# Fitting a minibinder to a methyltransferase helix

How does a binder cover greasy side chains when charged ones sit right beside them? This site on the methylated-DNA--[protein]-cysteine S-methyltransferase of Acidithiobacillus poses that problem. A helix and a nearby loop present leucines and aromatic rings, which favor burial, among arginines and a glutamate, which need water or polar partners.

Target sequence: MQSPDLLLKRLCYTVLETPFGQLYVAYAENYLCLLSGDELKLRLDIYRLYGRFPDRNDAMSAPMIADIRTSVRGDGPYCGPLWFPSHTPFQRQVLKALKEIPRGDVRSYGWLARRLGHPRASRAVGNALAWNPFPFIIPCHRVIRADGRLGQYSGGGDNMKARLLAYEGVSVGQGKDGTWRLHEGQGN

Starting binder, 86 residues: ELEELDIIILILLILKKYYDAYYYEGDGKEKLEDELEKLQKDNPNFRIKKHYRDDNGNLVAEAEFDDGKKVTAIAKADGELKAKIQ

Structure prediction before any mutation:
Amino acid sequence: MQSPDLLLKRLCYTVLETPFGQLYVAYAENYLCLLSGDELKLRLDIYRLYGRFPDRNDAMSAPMIADIRTSVRGDGPYCGPLWFPSHTPFQRQVLKALKEIPRGDVRSYGWLARRLGHPRASRAVGNALAWNPFPFIIPCHRVIRADGRLGQYSGGGDNMKARLLAYEGVSVGQGKDGTWRLHEGQGN
Amino acid sequence: ELEELDIIILILLILKKYYDAYYYEGDGKEKLEDELEKLQKDNPNFRIKKHYRDDNGNLVAEAEFDDGKKVTAIAKADGELKAKIQ
């Protein structure tokens, strides 16, 4: 594991084009540090964590770009090194369980809470999902409400969550009130 | 050499810092104004046009940059920070 101080000196960000829009990527050398669909959110999160704004650096290596793109498409797990300094043990458990949800599938917050041995902790699970520093590659977008509503998505809002799910083959629709939800018969 | 996005972030963080003071302290509005004025002095390429509480309990600041970009910075009661950039 690299020293936090050494990685912080190298921390920068770039933008990648993906089938569902622009993906802003914070990285240090070959370590992936933060992903967001929203440039302001990425820069805000970096500033709140480290007290400085990240420099733009578009020289990310082609292999790293390819690995990120493969993972965000759902064509395989991201296998490169990840670095984020603020994981609690519970947050790590939640992120591990998220990786178990296959592309094209969804699970409820209640399912995830039960999977983690904390069947009454759906609020705490929701908070951990909102904190996920690696949306898109750790698939928090695949967790939805038990009633079929998609819920919030920190990786770029509920429209982005709907786009990600649709790209993965999940049938979703938007009601007149703007609420996204599964079409009947999609959930697990 | 702060980028415009960085200035927007600093506005958001100032709103968050003074959210409770603005709502619950007699000098909270003045404290917010002082901090925003300091930011403007250090970064003269933007102006705070107004700040207010909206009907939903949000603390809002509206700013305009010299290039014509308009920003609505929003601090929500739950701690969420958002900006609309036009």

Every structure and outcome here reflects a prediction of the interface, not a laboratory measurement.

The target's helix carries Glu39, Leu40, Arg43, Leu44, Tyr47 and Arg48, and its loop carries Phe53. All mutations are in the binder, and each variant is compared with the parent sequence, the best design so far.

## Around the target's Leu40 and Arg43

What happens to predicted affinity with D6N+I8A? In the binder's first helix, Asp6 forms a salt bridge with the target's Arg43 and lies against Phe53, while Ile8 touches Leu40. Predicted affinity rises, and this variant becomes the parent sequence. Asn6 hydrogen-bonds to Arg43 and keeps Phe53, while Ala8 makes no lasting contact. A neutral amide may sit more comfortably beside an aromatic ring, but either mutation could be responsible.

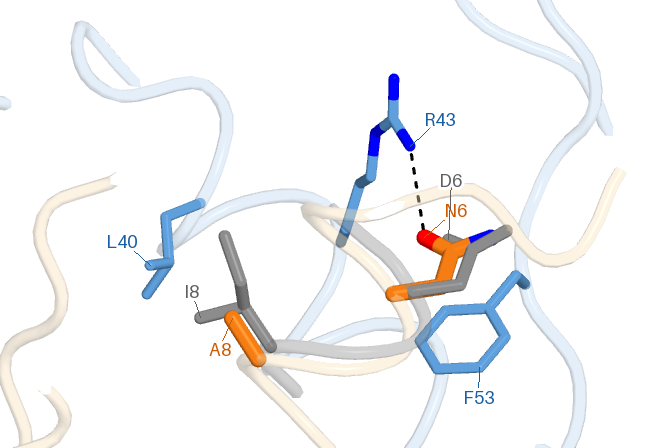
D6N+I8A near the target's Leu40, Arg43 and Phe53, with old side chains gray, new ones orange and target residues blue. Each close-up shows one of several predicted models, with close polar atoms joined by dashes; the text counts only contacts that most of the models share.

What is the verdict on L12V+L81F? Leu12, in the same helix, rests on the target's Leu40, and Leu81, in the fourth strand, on Leu44. It is unfavorable, with much weaker predicted binding. No reliable bound arrangement emerges. Valine may fall short, or phenylalanine may crowd the interface.

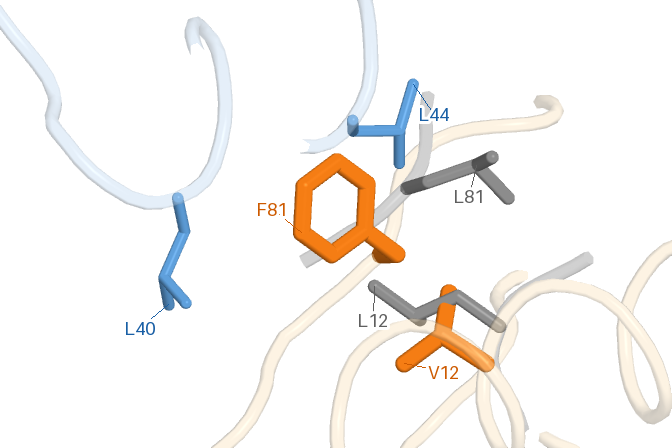
L12V+L81F with the target's Leu40 and Leu44.

Is E3K+L81Q predicted to bind more tightly or more loosely than the parent sequence? Glu3, in the loop before the helix, pairs with the target's Arg43, and Leu81 covers Leu44. Much more loosely, by prediction, and its placement is uncertain. Lysine could repel Arg43, and glutamine is a poor cover for leucine, so both are suspects.

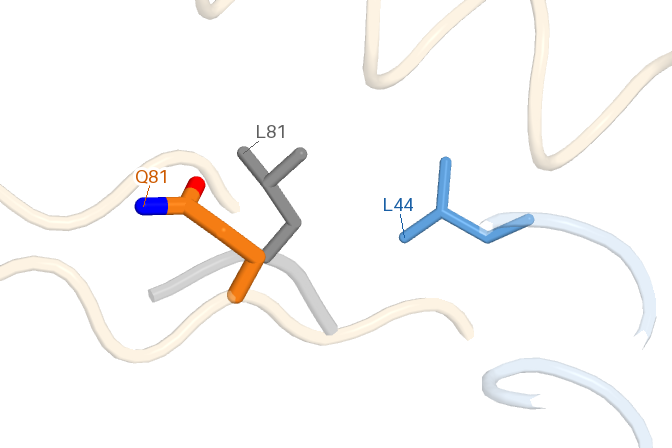
L81Q beside the target's Leu44, with the variant laid onto the earlier design's pose.

## The middle of the binder's first helix

How does modelled affinity respond to N6Q+L13Y? Asn6 meets the target's Arg43 and Phe53, and Leu13 nestles among Leu44, Tyr47 and Arg48. Computed affinity falls sharply, leaving no dependable pose. Both replacements are larger and may overfill their spaces.

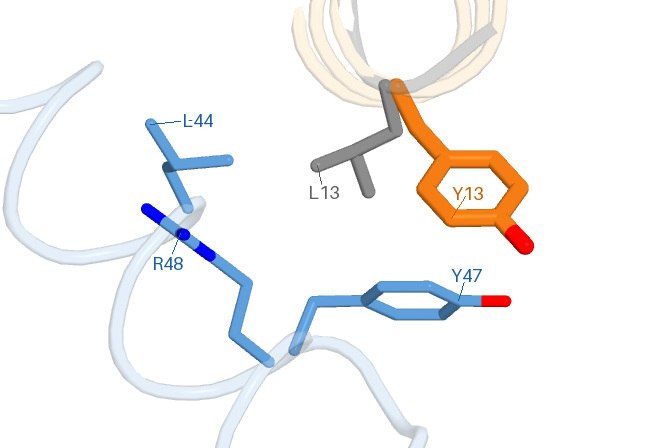
L13Y near the target's Leu44, Tyr47 and Arg48, superimposed on the earlier design's pose.

How should we judge E3H+I9L? Glu3 supplies a salt bridge to the target's Arg43, and Ile9 sits against Arg43, Leu44 and Phe53. Unfavorably, as predicted binding is far weaker. The binder finds no convincing position. Histidine gives up the negative charge and leucine moves a branch point, and either change might matter.

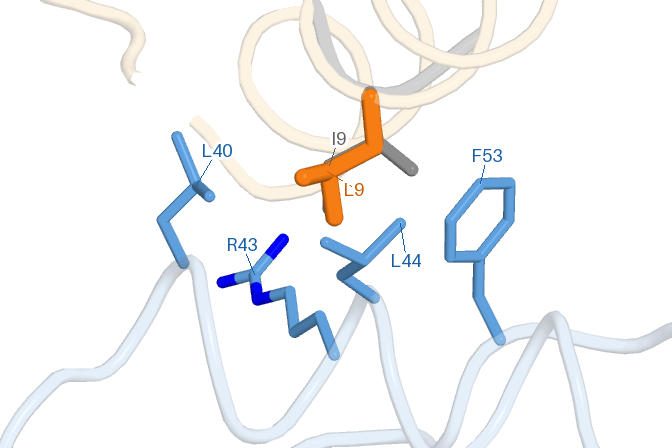
I9L among the target's Leu40, Arg43, Leu44 and Phe53, overlaid on the earlier design's pose.

Is the predicted hold tighter or looser with L13N? The binder's Leu13 contacts the target's Leu44, Tyr47 and Arg48. The modelled hold is far looser, with no trustworthy pose. Asparagine is close to leucine in size but polar, which suggests that this spot needs a hydrocarbon surface.

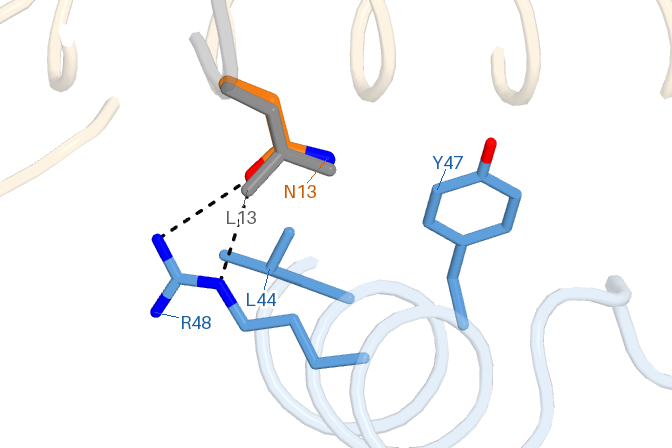
L13N with the target's Leu44, Tyr47 and Arg48.

What does L13F do to computed affinity? It puts a ring where leucine meets the target's Leu44, Tyr47 and Arg48. Predicted affinity drops steeply, and the docking is again uncertain. Hydrophobicity alone seems insufficient, since position 13 apparently needs leucine's size and shape too.

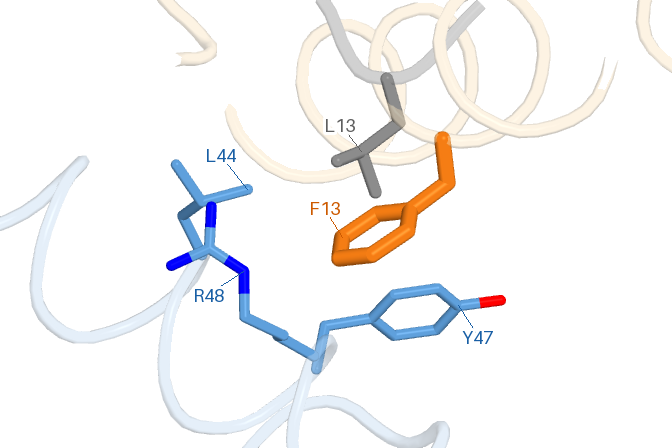
L13F beside the target's Leu44, Tyr47 and Arg48.

## Polar partners for the target's Arg43

What is the verdict on E3D? The binder's Glu3 reaches from its loop to pair with the target's Arg43. It is favorable: predicted binding improves, and Asp3 joins Asn6 and Ala8 in the parent sequence. The salt bridge remains, so the contacts alone do not explain the gain. A shorter side chain may give up less freedom on pairing.

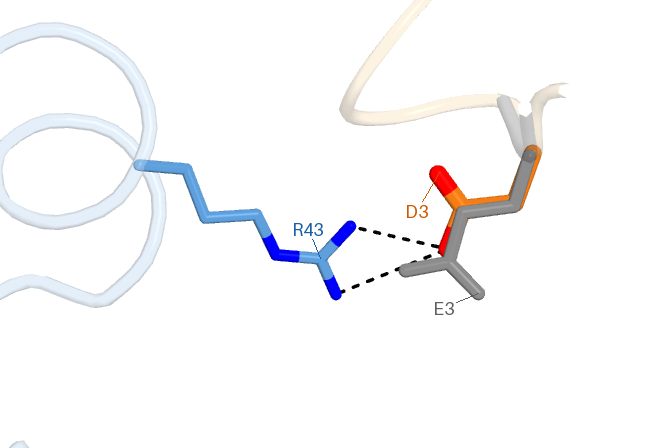
E3D next to the target's Arg43.

Is N6D+A8I expected to bind more tightly or more loosely? It restores the starting residues where Asn6 touches the target's Arg43 and Phe53 and Ala8 has no regular partner. More loosely, the prediction says. Asp6 regains its salt bridge, and Ile8 and Ile9 touch Leu40, but the binder's Leu5 and Leu12 lose that residue. The extra salt bridge may not repay the rearranged packing, though the two mutations remain unseparated.

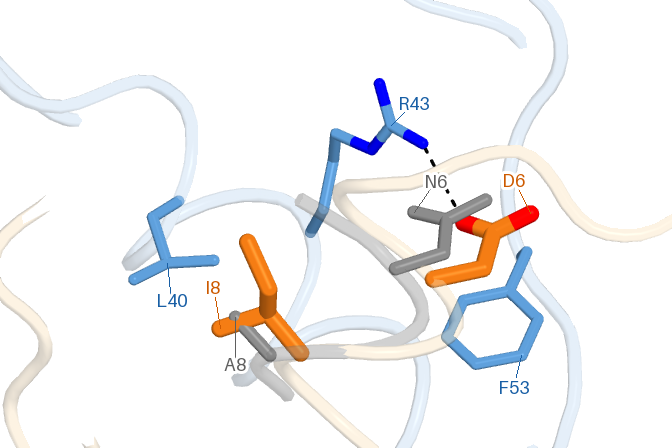
N6D+A8I with the target's Leu40, Arg43 and Phe53.

## The hydrophobic face of the binder's helix

What happens to modelled affinity with I9A+A75R? Ile9 lies against the target's Arg43, Leu44 and Phe53, while Ala75, in the third strand, has no steady partner on the target. Expected affinity falls a long way. Ala9 touches Leu40, Leu44 and Phe53 but not Arg43, and Arg75 gains no stable contact. On Leu40, the binder's Leu81 arrives as Leu5 and Leu12 leave. Alanine probably underfills the center, although Arg75 could also disturb the fold.

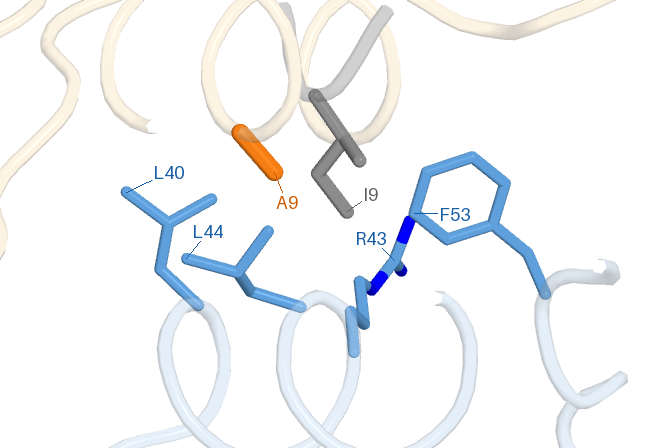
I9A among the target's Leu40, Arg43, Leu44 and Phe53.

How does I9P+A83E fare? Ile9 contacts the target's Arg43, Leu44 and Phe53, and Ala83, in the fourth strand, only grazes Leu40. Poorly, with far weaker computed binding and no settled pose. Proline tends to break helices, and glutamate brings charge near a leucine, so either could do the damage.

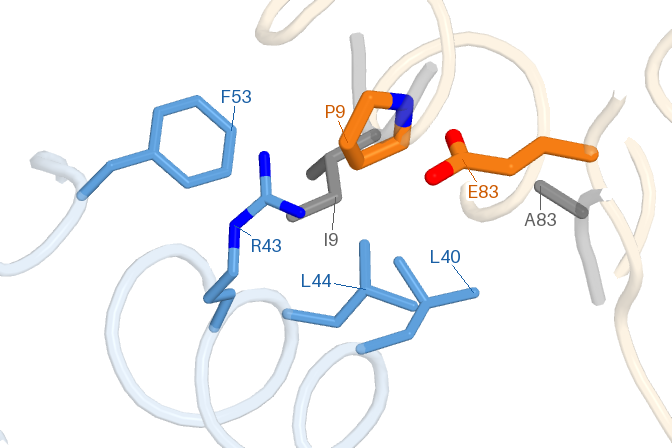
I9P+A83E near the target's Leu40, Arg43, Leu44 and Phe53.

Would L5D+N6I tighten or loosen computed binding? Leu5 spans the target's Glu39, Leu40 and Arg43, and Asn6 hydrogen-bonds to Arg43 beside Phe53. It is predicted to loosen binding greatly, and no credible complex forms. Aspartate may repel Glu39, while isoleucine cannot make asparagine's side-chain hydrogen bond.

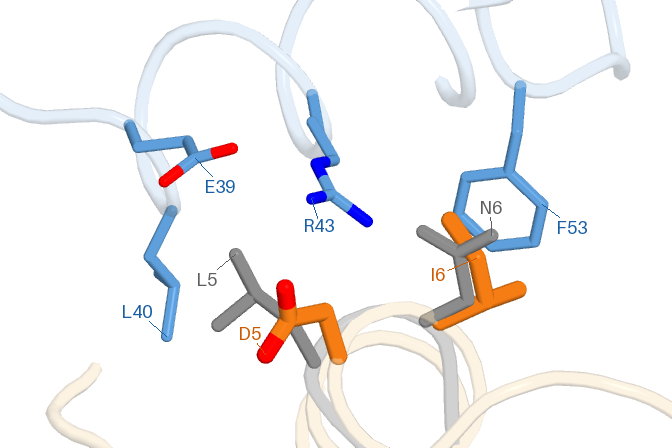
L5D+N6I with the target's Glu39, Leu40, Arg43 and Phe53, laid onto the earlier design's pose.

Where does predicted affinity go with I9F? The binder's Ile9 fits between the target's Arg43, Leu44 and Phe53. Modelled affinity plunges, and the binding position becomes unclear. The ring is probably too bulky. This single mutation, along with the paired ones at position 9, suggests a close fit around isoleucine.

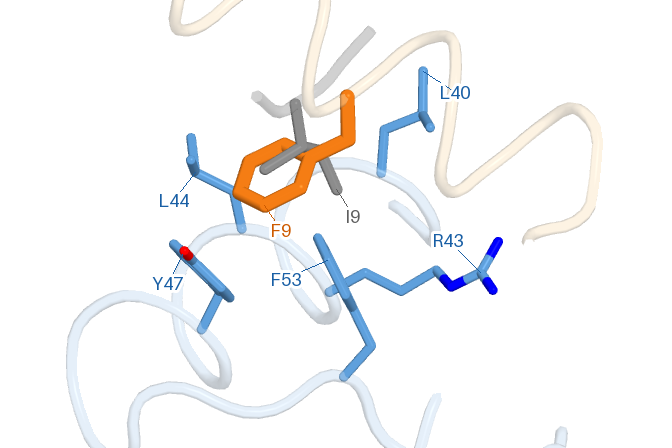
I9F among the target's Leu40, Arg43, Leu44, Tyr47 and Phe53.

What is the verdict on L10R+L13Y? Leu10 leans on the target's Tyr47 and Phe53, and Leu13 on Leu44, Tyr47 and Arg48. It is unfavorable, with predicted binding much reduced. Both new residues keep those partners, while the binder's Ile9 picks up Leu40 and Tyr47 and its Leu12 loses Leu40. Keeping the same neighbors need not mean fitting as well. Tyrosine's bulk may shift the helix, as L13F would suggest, but Arg10 could contribute.

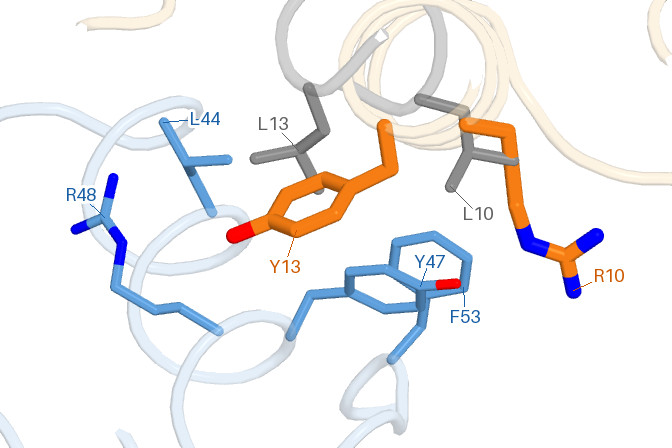
L10R+L13Y against the target's Leu44, Tyr47, Arg48 and Phe53.

Is L13K expected to hold the target more tightly or more loosely? Leu13 touches the target's Leu44, Tyr47 and Arg48. Far more loosely, according to the prediction. Lys13 retains only Tyr47, and the binder's Ile9 gains Leu40. The binder's Lys16 no longer sits near the like-charged Arg48, but this brings no rescue. Lysine probably covers Leu44 poorly and is unwelcome beside arginine.

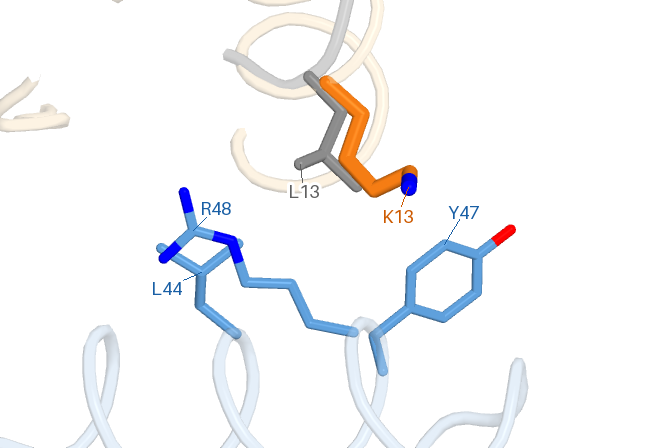
L13K near the target's Leu44, Tyr47 and Arg48.

What happens to computed affinity with L5S? The binder's Leu5 covers the target's Glu39, Leu40 and Arg43. Predicted affinity falls heavily. Ser5 hydrogen-bonds to Arg43 but gives up the packing. Although the binder's Ile9 gains Leu40, its Leu12 loses Leu40 and its Leu2 loses Phe53. The new bond seems a poor trade for the buried surface.

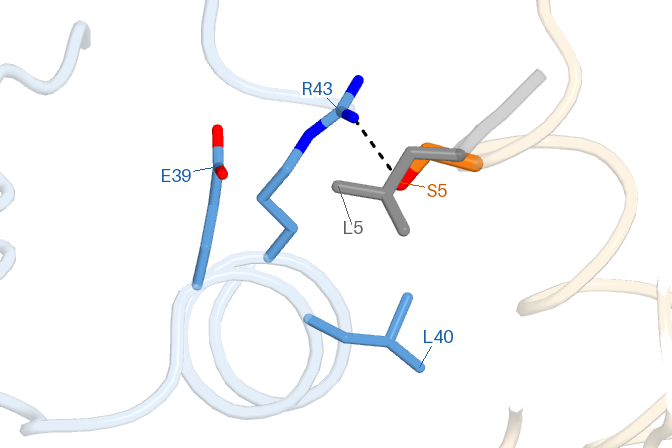
L5S with the target's Glu39, Leu40 and Arg43.

How should we judge L5W? It enlarges the side chain that rests on the target's Glu39, Leu40 and Arg43. Unfavorably: computed binding weakens, though less than with serine. Trp5 keeps leucine's partners, while the binder's Ile9 replaces Leu12 on Leu40. Position 5 seems to tolerate extra bulk better than lost packing, yet still prefers leucine.

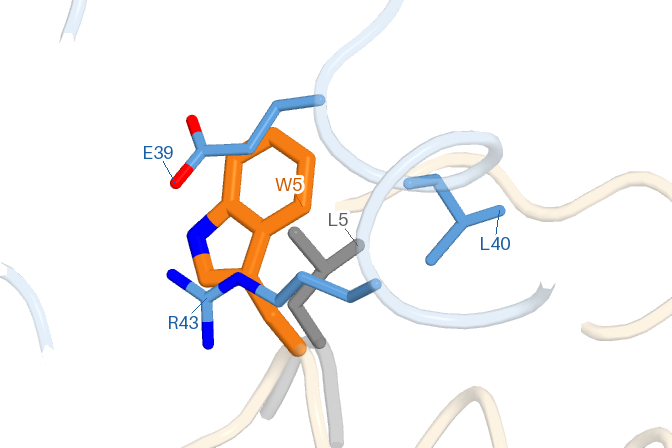
L5W beside the target's Glu39, Leu40 and Arg43.

## The interface as a whole

The best design carries E3D+D6N+I8A. It is predicted to bind far better than the starting binder, with a confidently modelled interface.

Final sequence: ELDELNIAILILLILKKYYDAYYYEGDGKEKLEDELEKLQKDNPNFRIKKHYRDDNGNLVAEAEFDDGKKVTAIAKADGELKAKIQ

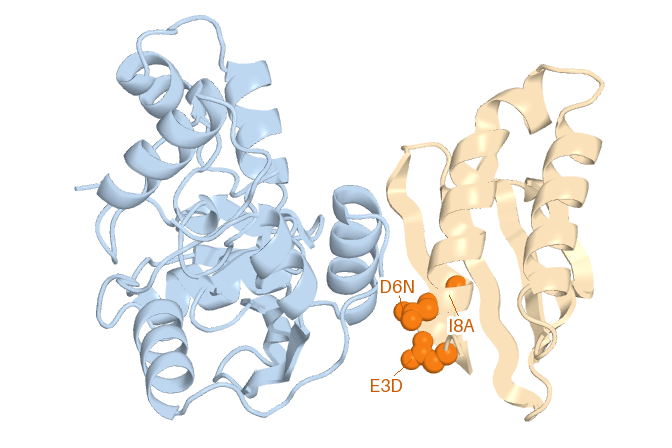
The final complex, with the target pale blue, the binder pale orange and the side chains that differ from the start as orange spheres.

The predictions favor a closely fitted aliphatic face on the binder: Leu5 over the target's Glu39, Leu40 and Arg43, Ile9 against Arg43, Leu44 and Phe53, and Leu13 among Leu44, Tyr47 and Arg48. The binder's Leu2, Leu10, Leu12 and Leu81 extend that cover, although their separate contributions are untested.

For the target's Arg43, the predictions favor a short acid at binder position 3. They also favor a neutral amide at position 6 together with alanine at position 8. They disfavor aromatic rings at positions 5, 9 and 13, polar replacements at 5 and 13, and added salt bridges or hydrogen bonds that come with disturbed packing on the target's Leu40.